The starting design is a 64-residue minibinder that lays its second helix along a largely helical surface of an ArpU family transcriptional regulator from Limosilactobacillus.

Target sequence: MRTMACDLPVDFDRDATARNVRRFFNRRLDWYLSQCGSNRTDLKSPTLSLAGGGGTHSNHAEDKIINGMIAGVVCQCIATAIQNCSHRAKQPSYEILVGCYLDERKDWEVSDKCGFGETRFKELKKEALCEFAERFLYWQTRAGLGEDAVDLISKSDPKATFKRPNNAV

Starting binder sequence: DYEEEIKEVKKRIEKLKKLLNRLKKNGTISKKLERPFNIELRFLSFLAQILMEKEEEEKKEKKK

The two are predicted to dock like this:
């Protein structure tokens, strides 16, 4: 038996994490993109050109510059996280995320291109979303975003995994 | 290839450092504004490191 390269010491709620990532892509991503003047297709390139603080300074403009720069770093973390997701044929996380959320293709179009049936594709998509959540947090942590970081991982409640069945029936 | 990406990332790092230094010299930079510059510089520095490591691995594979 060989040791896996990455043994996870913390249980993630994988269903909840995948839902958080899906909701992030569907509802929050465009806001971050708008704050730094980018669009979804820009995230396909790790050389994403972001507007570093620009324009003239004024007291009310400082917060706009700060927010734009922070959103820019978050967007770069998104692009880099997606790029680093698995490119393997058996787990094509990169192609799934790009197809579904950057190119905004329908799931059946992406599953057909990848060559998987509906049930297998749903499983692979869930794993791709969870992989993204981990890599996205990693890059944000390395950048030092701190309180501005977007953490999409839903941790399992440790006490929920230690519960006694209370079935009186 | 990686070489062009590394050059672009290093160019962005230098631009940000120059801008930050200008704002510090003018005495108009707040602590709030300095933080996002440092975050972006840290991200870009780590990205450049990773790209240089990948470039080195690619060169080894091409040498046989």
């Amino acid at each position: 038996m060989r040791t896996m390269a990455c043994d996870l010491p913390v249980d993630f709620d994988r269903d909840a994490t995948a839902r958080n990532v899906r909701r992030f892509f569907n509802r929050r991503l465009d806001w971050y993109l708008s704050q730094c003047g980018s669009n979804r297709t820009d995230l396909k390139s790790p050389t994403l050109s972001l507007a570093g603080g620009g324009g003239t300074h004024s007291n009310h403009a400082e917060d706009k510059i700060i927010n734009g720069m922070i959103a820019g770093v978050v967007c770069q973390c998104i692009a880099t996280a997606i790029q680093n997701c698995s490119h393997r044929a058996k787990q094509p996380s990169y192609e799934i995320l790009v197809g579904c959320y950057l190119d905004e293709r329908k799931d059946w179009e992406v599953s057909d291109k990848c060559g998987f049936g509906e049930t297998r594709f749903k499983e692979l998509k869930k794993e791709a979303l969870c992989e993204f959540a981990e890599r996205f947090l990693y890059w944000q942590t390395r950048a030092g975003l701190g309180e501005d970081a977007v953490d999409l991982i839903s941790k399992s409640d440790p006490k929920a995994t230690f519960k006694r069945p209370n079935n009186a029936v | 290839d990686y070489e062009e990406e590394i050059k672009e990332v290093k160019k962005r790092i230098e631009k940000l450092k120059k801008l930050l230094n200008r704002l510090k010299k003018n005495g108009t930079i707040s602590k709030k504004l300095e933080r996002p510059f440092n975050i972006e510089l840290r991200f870009l520095s780590f990205l450049a490191q990773i790209l240089m490591e990948k470039e080195e691995e690619e060169k080894k594979e091409k040498k046989k």

All structures and outcomes here are computed, not measured by experiment.

Along that helix, binder P36 and F37 cover target M69, I39 lies against target V73, A143 and L145, and F43, F46, L47 and I50 gather around target W139. Polar links from binder R12, S30, R35, R42 and K54 border this nonpolar strip. Each candidate carries swaps in the parent, the best binder so far.

The first candidate combines E5G and E40Q, and predicted binding gets worse. Glycine gives up the first helix's light touch on target P46 and T47, while Q40 stays against target V73 and adds a hydrogen bond to target Q76. Binder V9 also meets target L48. Glycine's poor helix propensity may outweigh these gains, but neither swap is tested alone.

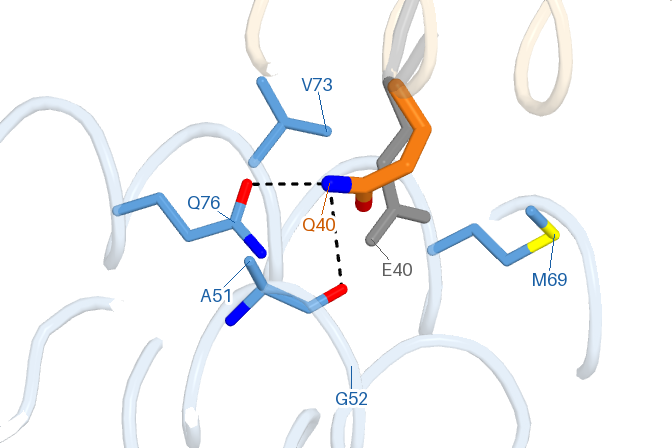
E40Q near target M69, V73 and Q76, with the old side chain gray, the new one orange and target residues blue. Only one of the repeated predictions is pictured each time, with dashes for its possible hydrogen bonds; only those that persist from model to model count as bonds in the text.

As a variant of the parent, R12W with K32P and R35N is predicted to be a far weaker binder. In the parent, R12 hydrogen-bonds to target L48 and Q76, K32 leans on target I66, and R35 forms a salt bridge with target D148. The candidate cannot be placed reliably; lost arginine links and a proline within a helix are both plausible causes.

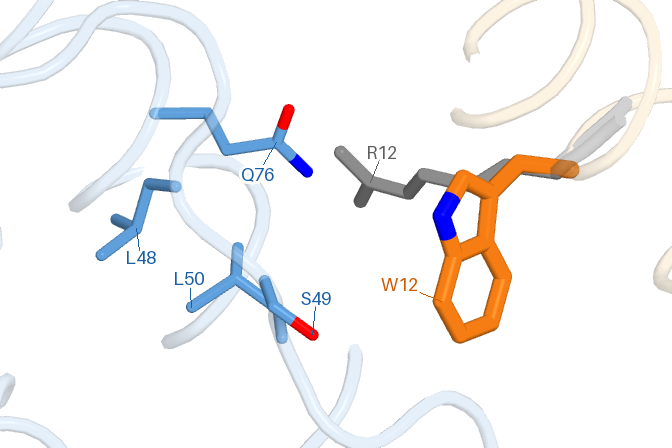
R12W, laid onto the parent's pose, near target L48 and Q76.

All told, the L23M and F43N candidate is expected to bind much more weakly. L23 makes no lasting target contact, whereas F43 nestles among target Q76, C77, W139 and A143. No dependable complex emerges, but trading that ring for a small polar amide is the likelier culprit.

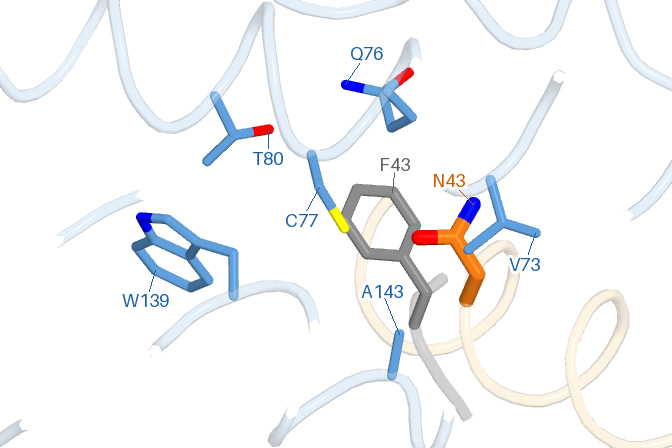
F43N amid target Q76, C77, W139 and A143.

In terms of predicted binding, R42L with L44Q makes the binder far inferior to the parent. R42 donates a hydrogen bond to the backbone of target A143, which a leucine side chain cannot do. L44 only grazes target Q76, though it may support the binder's own fold. The new contacts are uncertain.

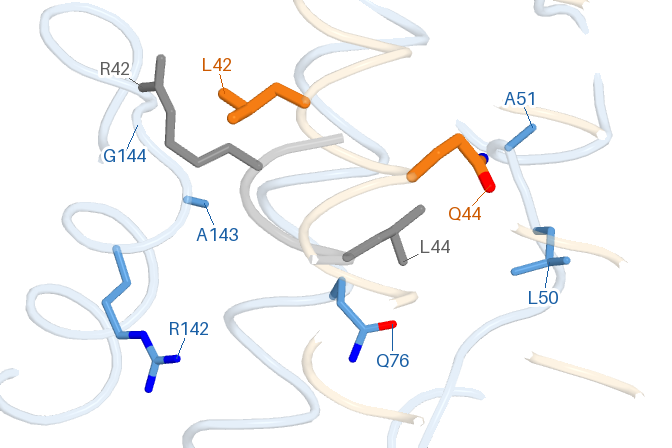
R42L and L44Q with target Q76, R142 and A143.

The candidate carrying S30N, R42L and L44T loses much of its predicted affinity. It again removes the arginine, alters the serine bonded to target E62, and puts a beta-branched threonine in the helix. Its placement is unresolved, and although suspicion of R42L grows, position 44 changes both times too.

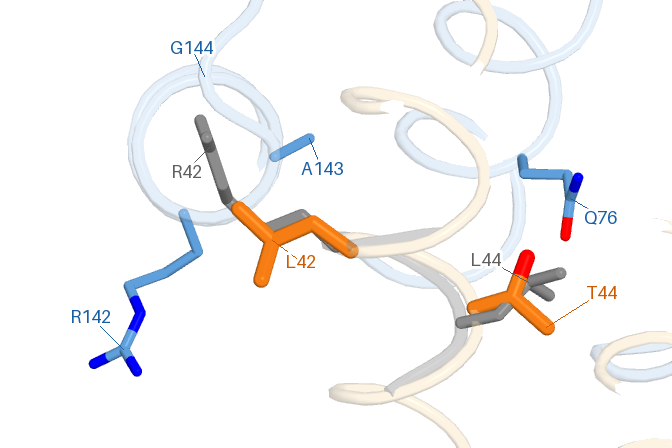
R42L and L44T, laid onto the parent's pose, with target Q76 and A143.

Now, when it comes to E5K, L19I and F46W, modelled binding gets far worse. E5 is peripheral and L19 has no stable target contact, but F46 fits against target Y138, W139 and R142. Tryptophan may be too bulky there, though without a trustworthy complex the other swaps cannot be cleared.

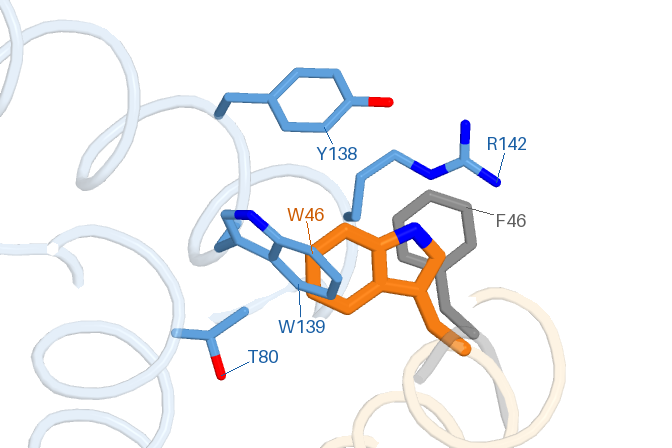
F46W, superposed on the parent's pose, beside target Y138, W139 and R142.

With P36I and E40K, the parent becomes a much weaker binder in the prediction. P36 sits against target I66, M69 and I70, and E40 against target V73. No clear arrangement replaces this one. Crowding at 36 or charge reversal at 40 could be responsible.

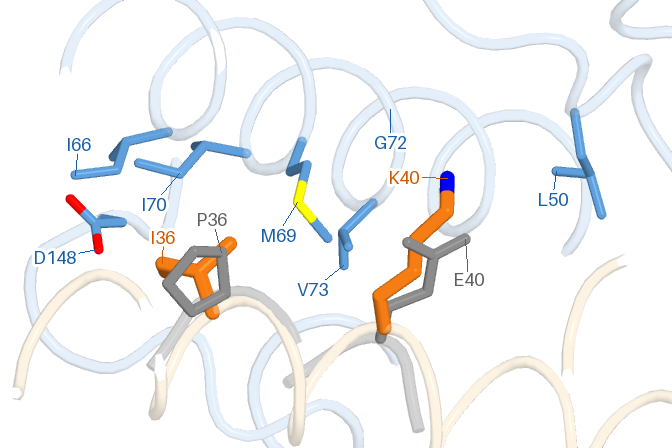
P36I and E40K facing target I66, M69, I70 and V73.

Taken together, L33A, P36W and R42G are computed to weaken binding greatly. Alanine shortens a side chain that reaches target E62 and I65, tryptophan puts a large ring in proline's compact place, and glycine removes the side chain bonded to target A143. The modelled complex is too uncertain to separate these effects.

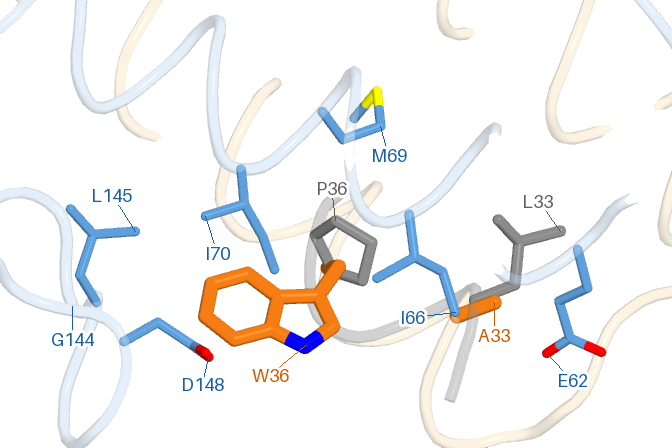
P36W and L33A near target E62, I66, M69 and I70.

For expected binding, R35Q with F46S falls far below the parent. Glutamine lacks the charge that pairs R35 with target D148, and serine cannot cover target Y138, W139 and R142 as a ring does. Either loss might explain why no convincing fit is found.

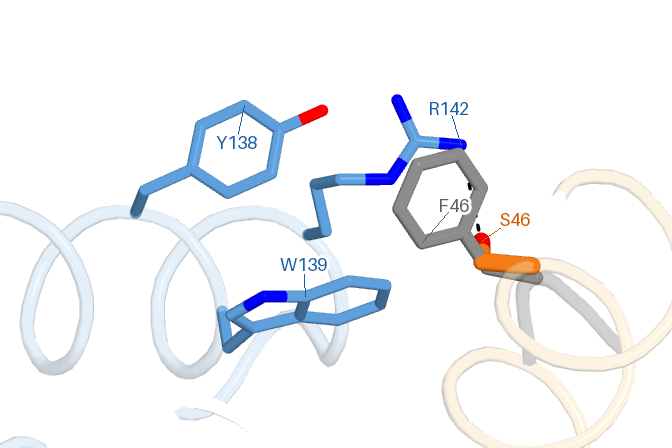
F46S beside target Y138, W139 and R142.

The E5Q candidate gains predicted affinity. Where glutamate only brushes target P46 and T47, glutamine settles against that proline. A neutral amide of similar length probably tolerates the nonpolar ring better than a strongly hydrated carboxylate does. The swap acts alone, so it earns the credit, and this candidate becomes the parent.

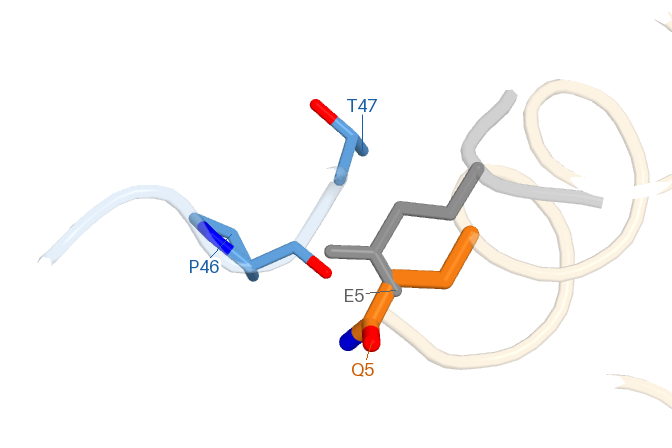
E5Q next to target P46 and T47.

When it comes to L33V, R35H and I39E, computed binding gets much worse. In the parent, L33 touches target I65, R35 links to target L145 and D148, and I39 occupies a nonpolar patch. The candidate has no reliable placement, but burying a charge at 39 while giving up the arginine's salt bridge would probably be costly.

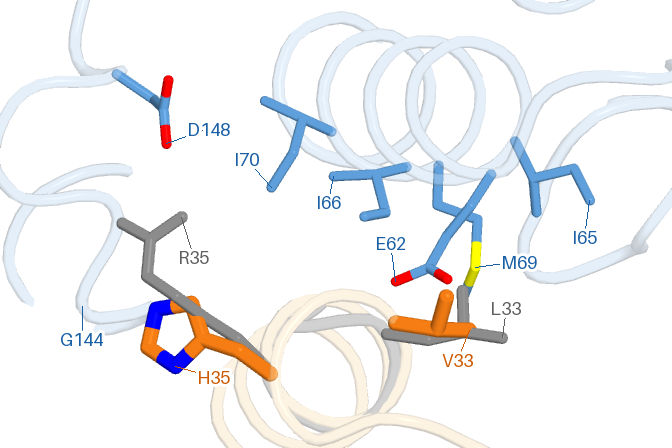
L33V and R35H, laid onto the parent's pose, near target I65, I66 and D148.

As a variant of the parent, I39S is a far weaker binder in the model. Isoleucine spans target V73, A143 and L145; serine keeps the first and hydrogen-bonds to the backbone of the second. Binder R35 also loses its bond to the backbone of target L145, and E40 leaves target V73. The new hydrogen bond apparently cannot repay the lost hydrophobic bulk.

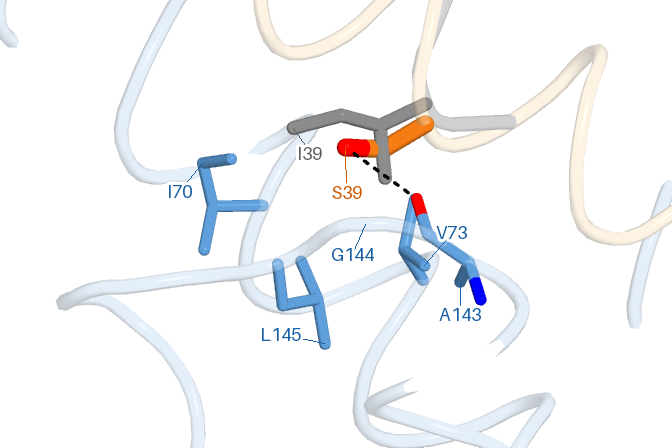
I39S among target V73, A143 and L145.

All told, the F46H and I50V candidate is predicted to bind more strongly. Histidine preserves the ring's contacts with target Y138, W139 and R142 and adds hydrogen bonds to that tyrosine and arginine. V50 still reaches target W139, and Q5 now also rests on target T47. A polar ring plausibly suits this partly polar site, though valine may contribute. Both swaps are carried forward.

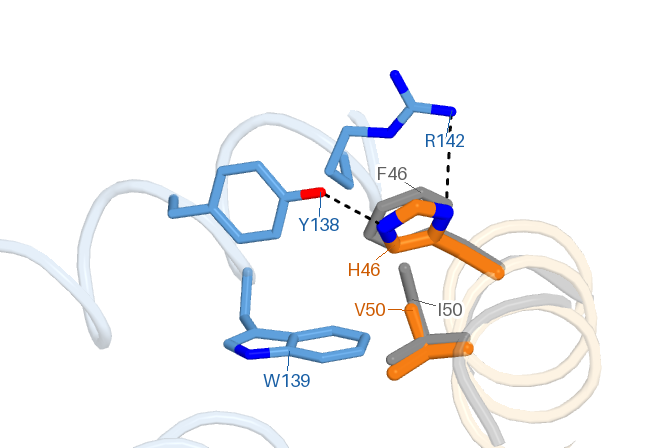
F46H and I50V with target Y138, W139 and R142.

In terms of computed binding, Q5S, R42Q and F43E leave the binder far behind the parent. They shorten the side chain on target P46 and T47, replace the arginine bonded to target A143, and put a carboxylate in the largely nonpolar pocket of binder F43. That charge seems especially unsuitable, but the new contacts cannot be established.

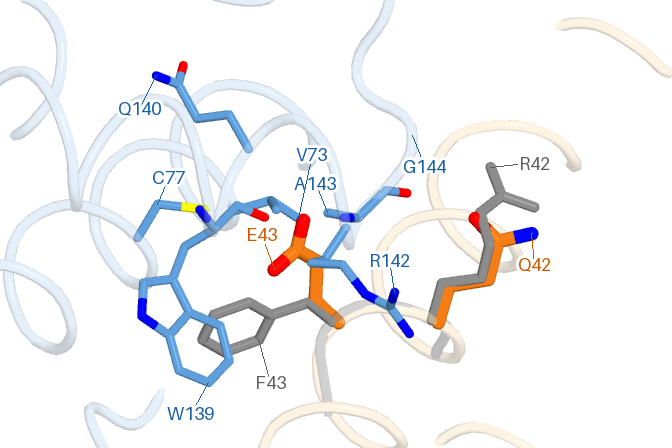
F43E and R42Q, superposed on the parent's pose, near target C77, W139 and A143.

The D1G, T28K and P36A candidate gains modelled affinity. Positions 1 and 28 have no lasting target contact before or after. Alanine retains only target M69 among proline's partners, while binder L33 takes over from K32 against target I66. Alanine may make the helix more regular, but the contacts alone do not explain the gain. All three swaps enter the parent.

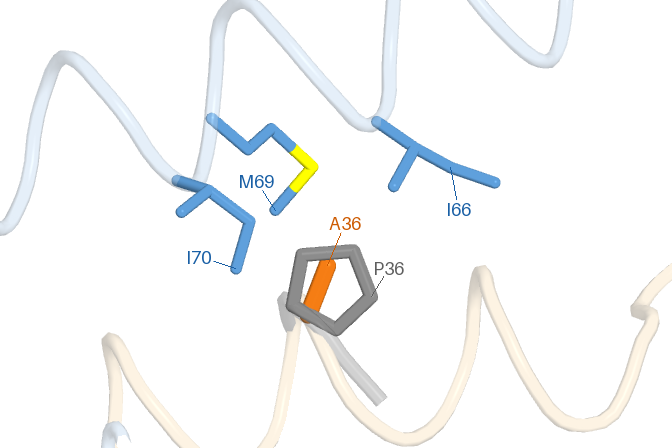
P36A facing target I66, M69 and I70.

With K32Q, R42K and F43M, predicted binding gets far worse. Position 32 remains marginal. K42 touches target A143 without arginine's backbone hydrogen bond, and M43 keeps most of the ring's neighbors but loses target T80. Although binder L47 now reaches target Q76, E40 loses its bond to that residue, and H46 parts from target Y138. Seemingly conservative swaps thus appear able to unsettle neighboring contacts.

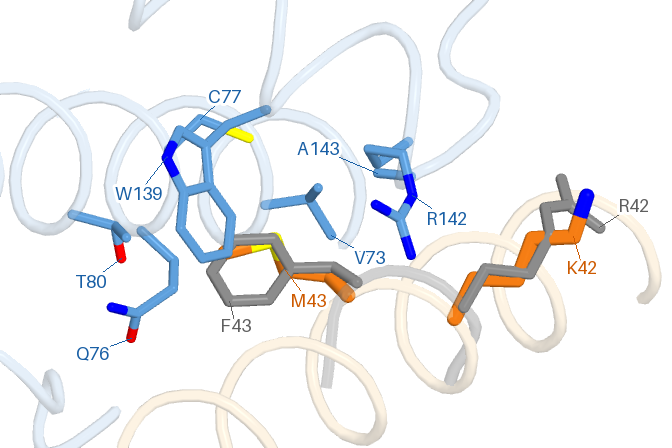
F43M and R42K amid target Q76, T80, W139 and A143.

The best design carries D1G, E5Q, T28K, P36A, F46H and I50V. It is predicted to bind far better than the starting design, with a confidently modelled interface.

Its sequence: GYEEQIKEVKKRIEKLKKLLNRLKKNGKISKKLERAFNIELRFLSHLAQVLMEKEEEEKKEKKK

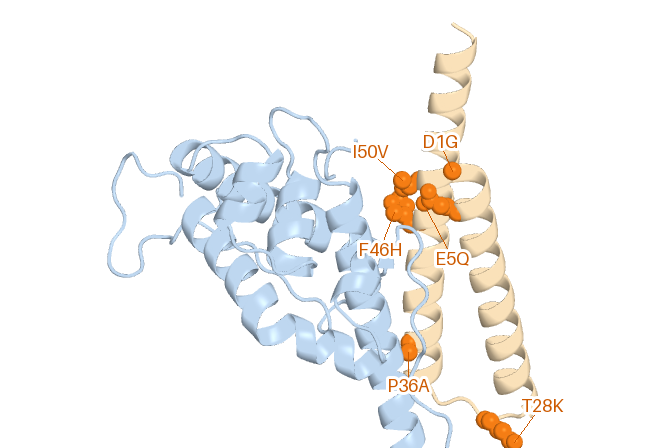
The whole final complex, with the target pale blue, the binder pale orange and side chains that differ from the start as orange spheres.

For this target, the predictions favor a helix with a hydrophobic center: a bulky aliphatic I39 against target V73, A143 and L145, an aromatic F43 between target C77, T80 and W139, and nonpolar L47 and V50 on that tryptophan. Around it, they favor arginines at 35 and 42 to reach target D148 and the nearby backbone, a small residue at 36 beside F37, a hydrogen-bonding ring at 46, and neutral glutamine at 5.

They disfavor small polar or charged side chains at 39 and 43, bulk at 36, tryptophan or serine at 46, and loss of either arginine. Only E5Q and I39S are tested alone, so the other preferences are inferred from combined swaps and modelled contacts.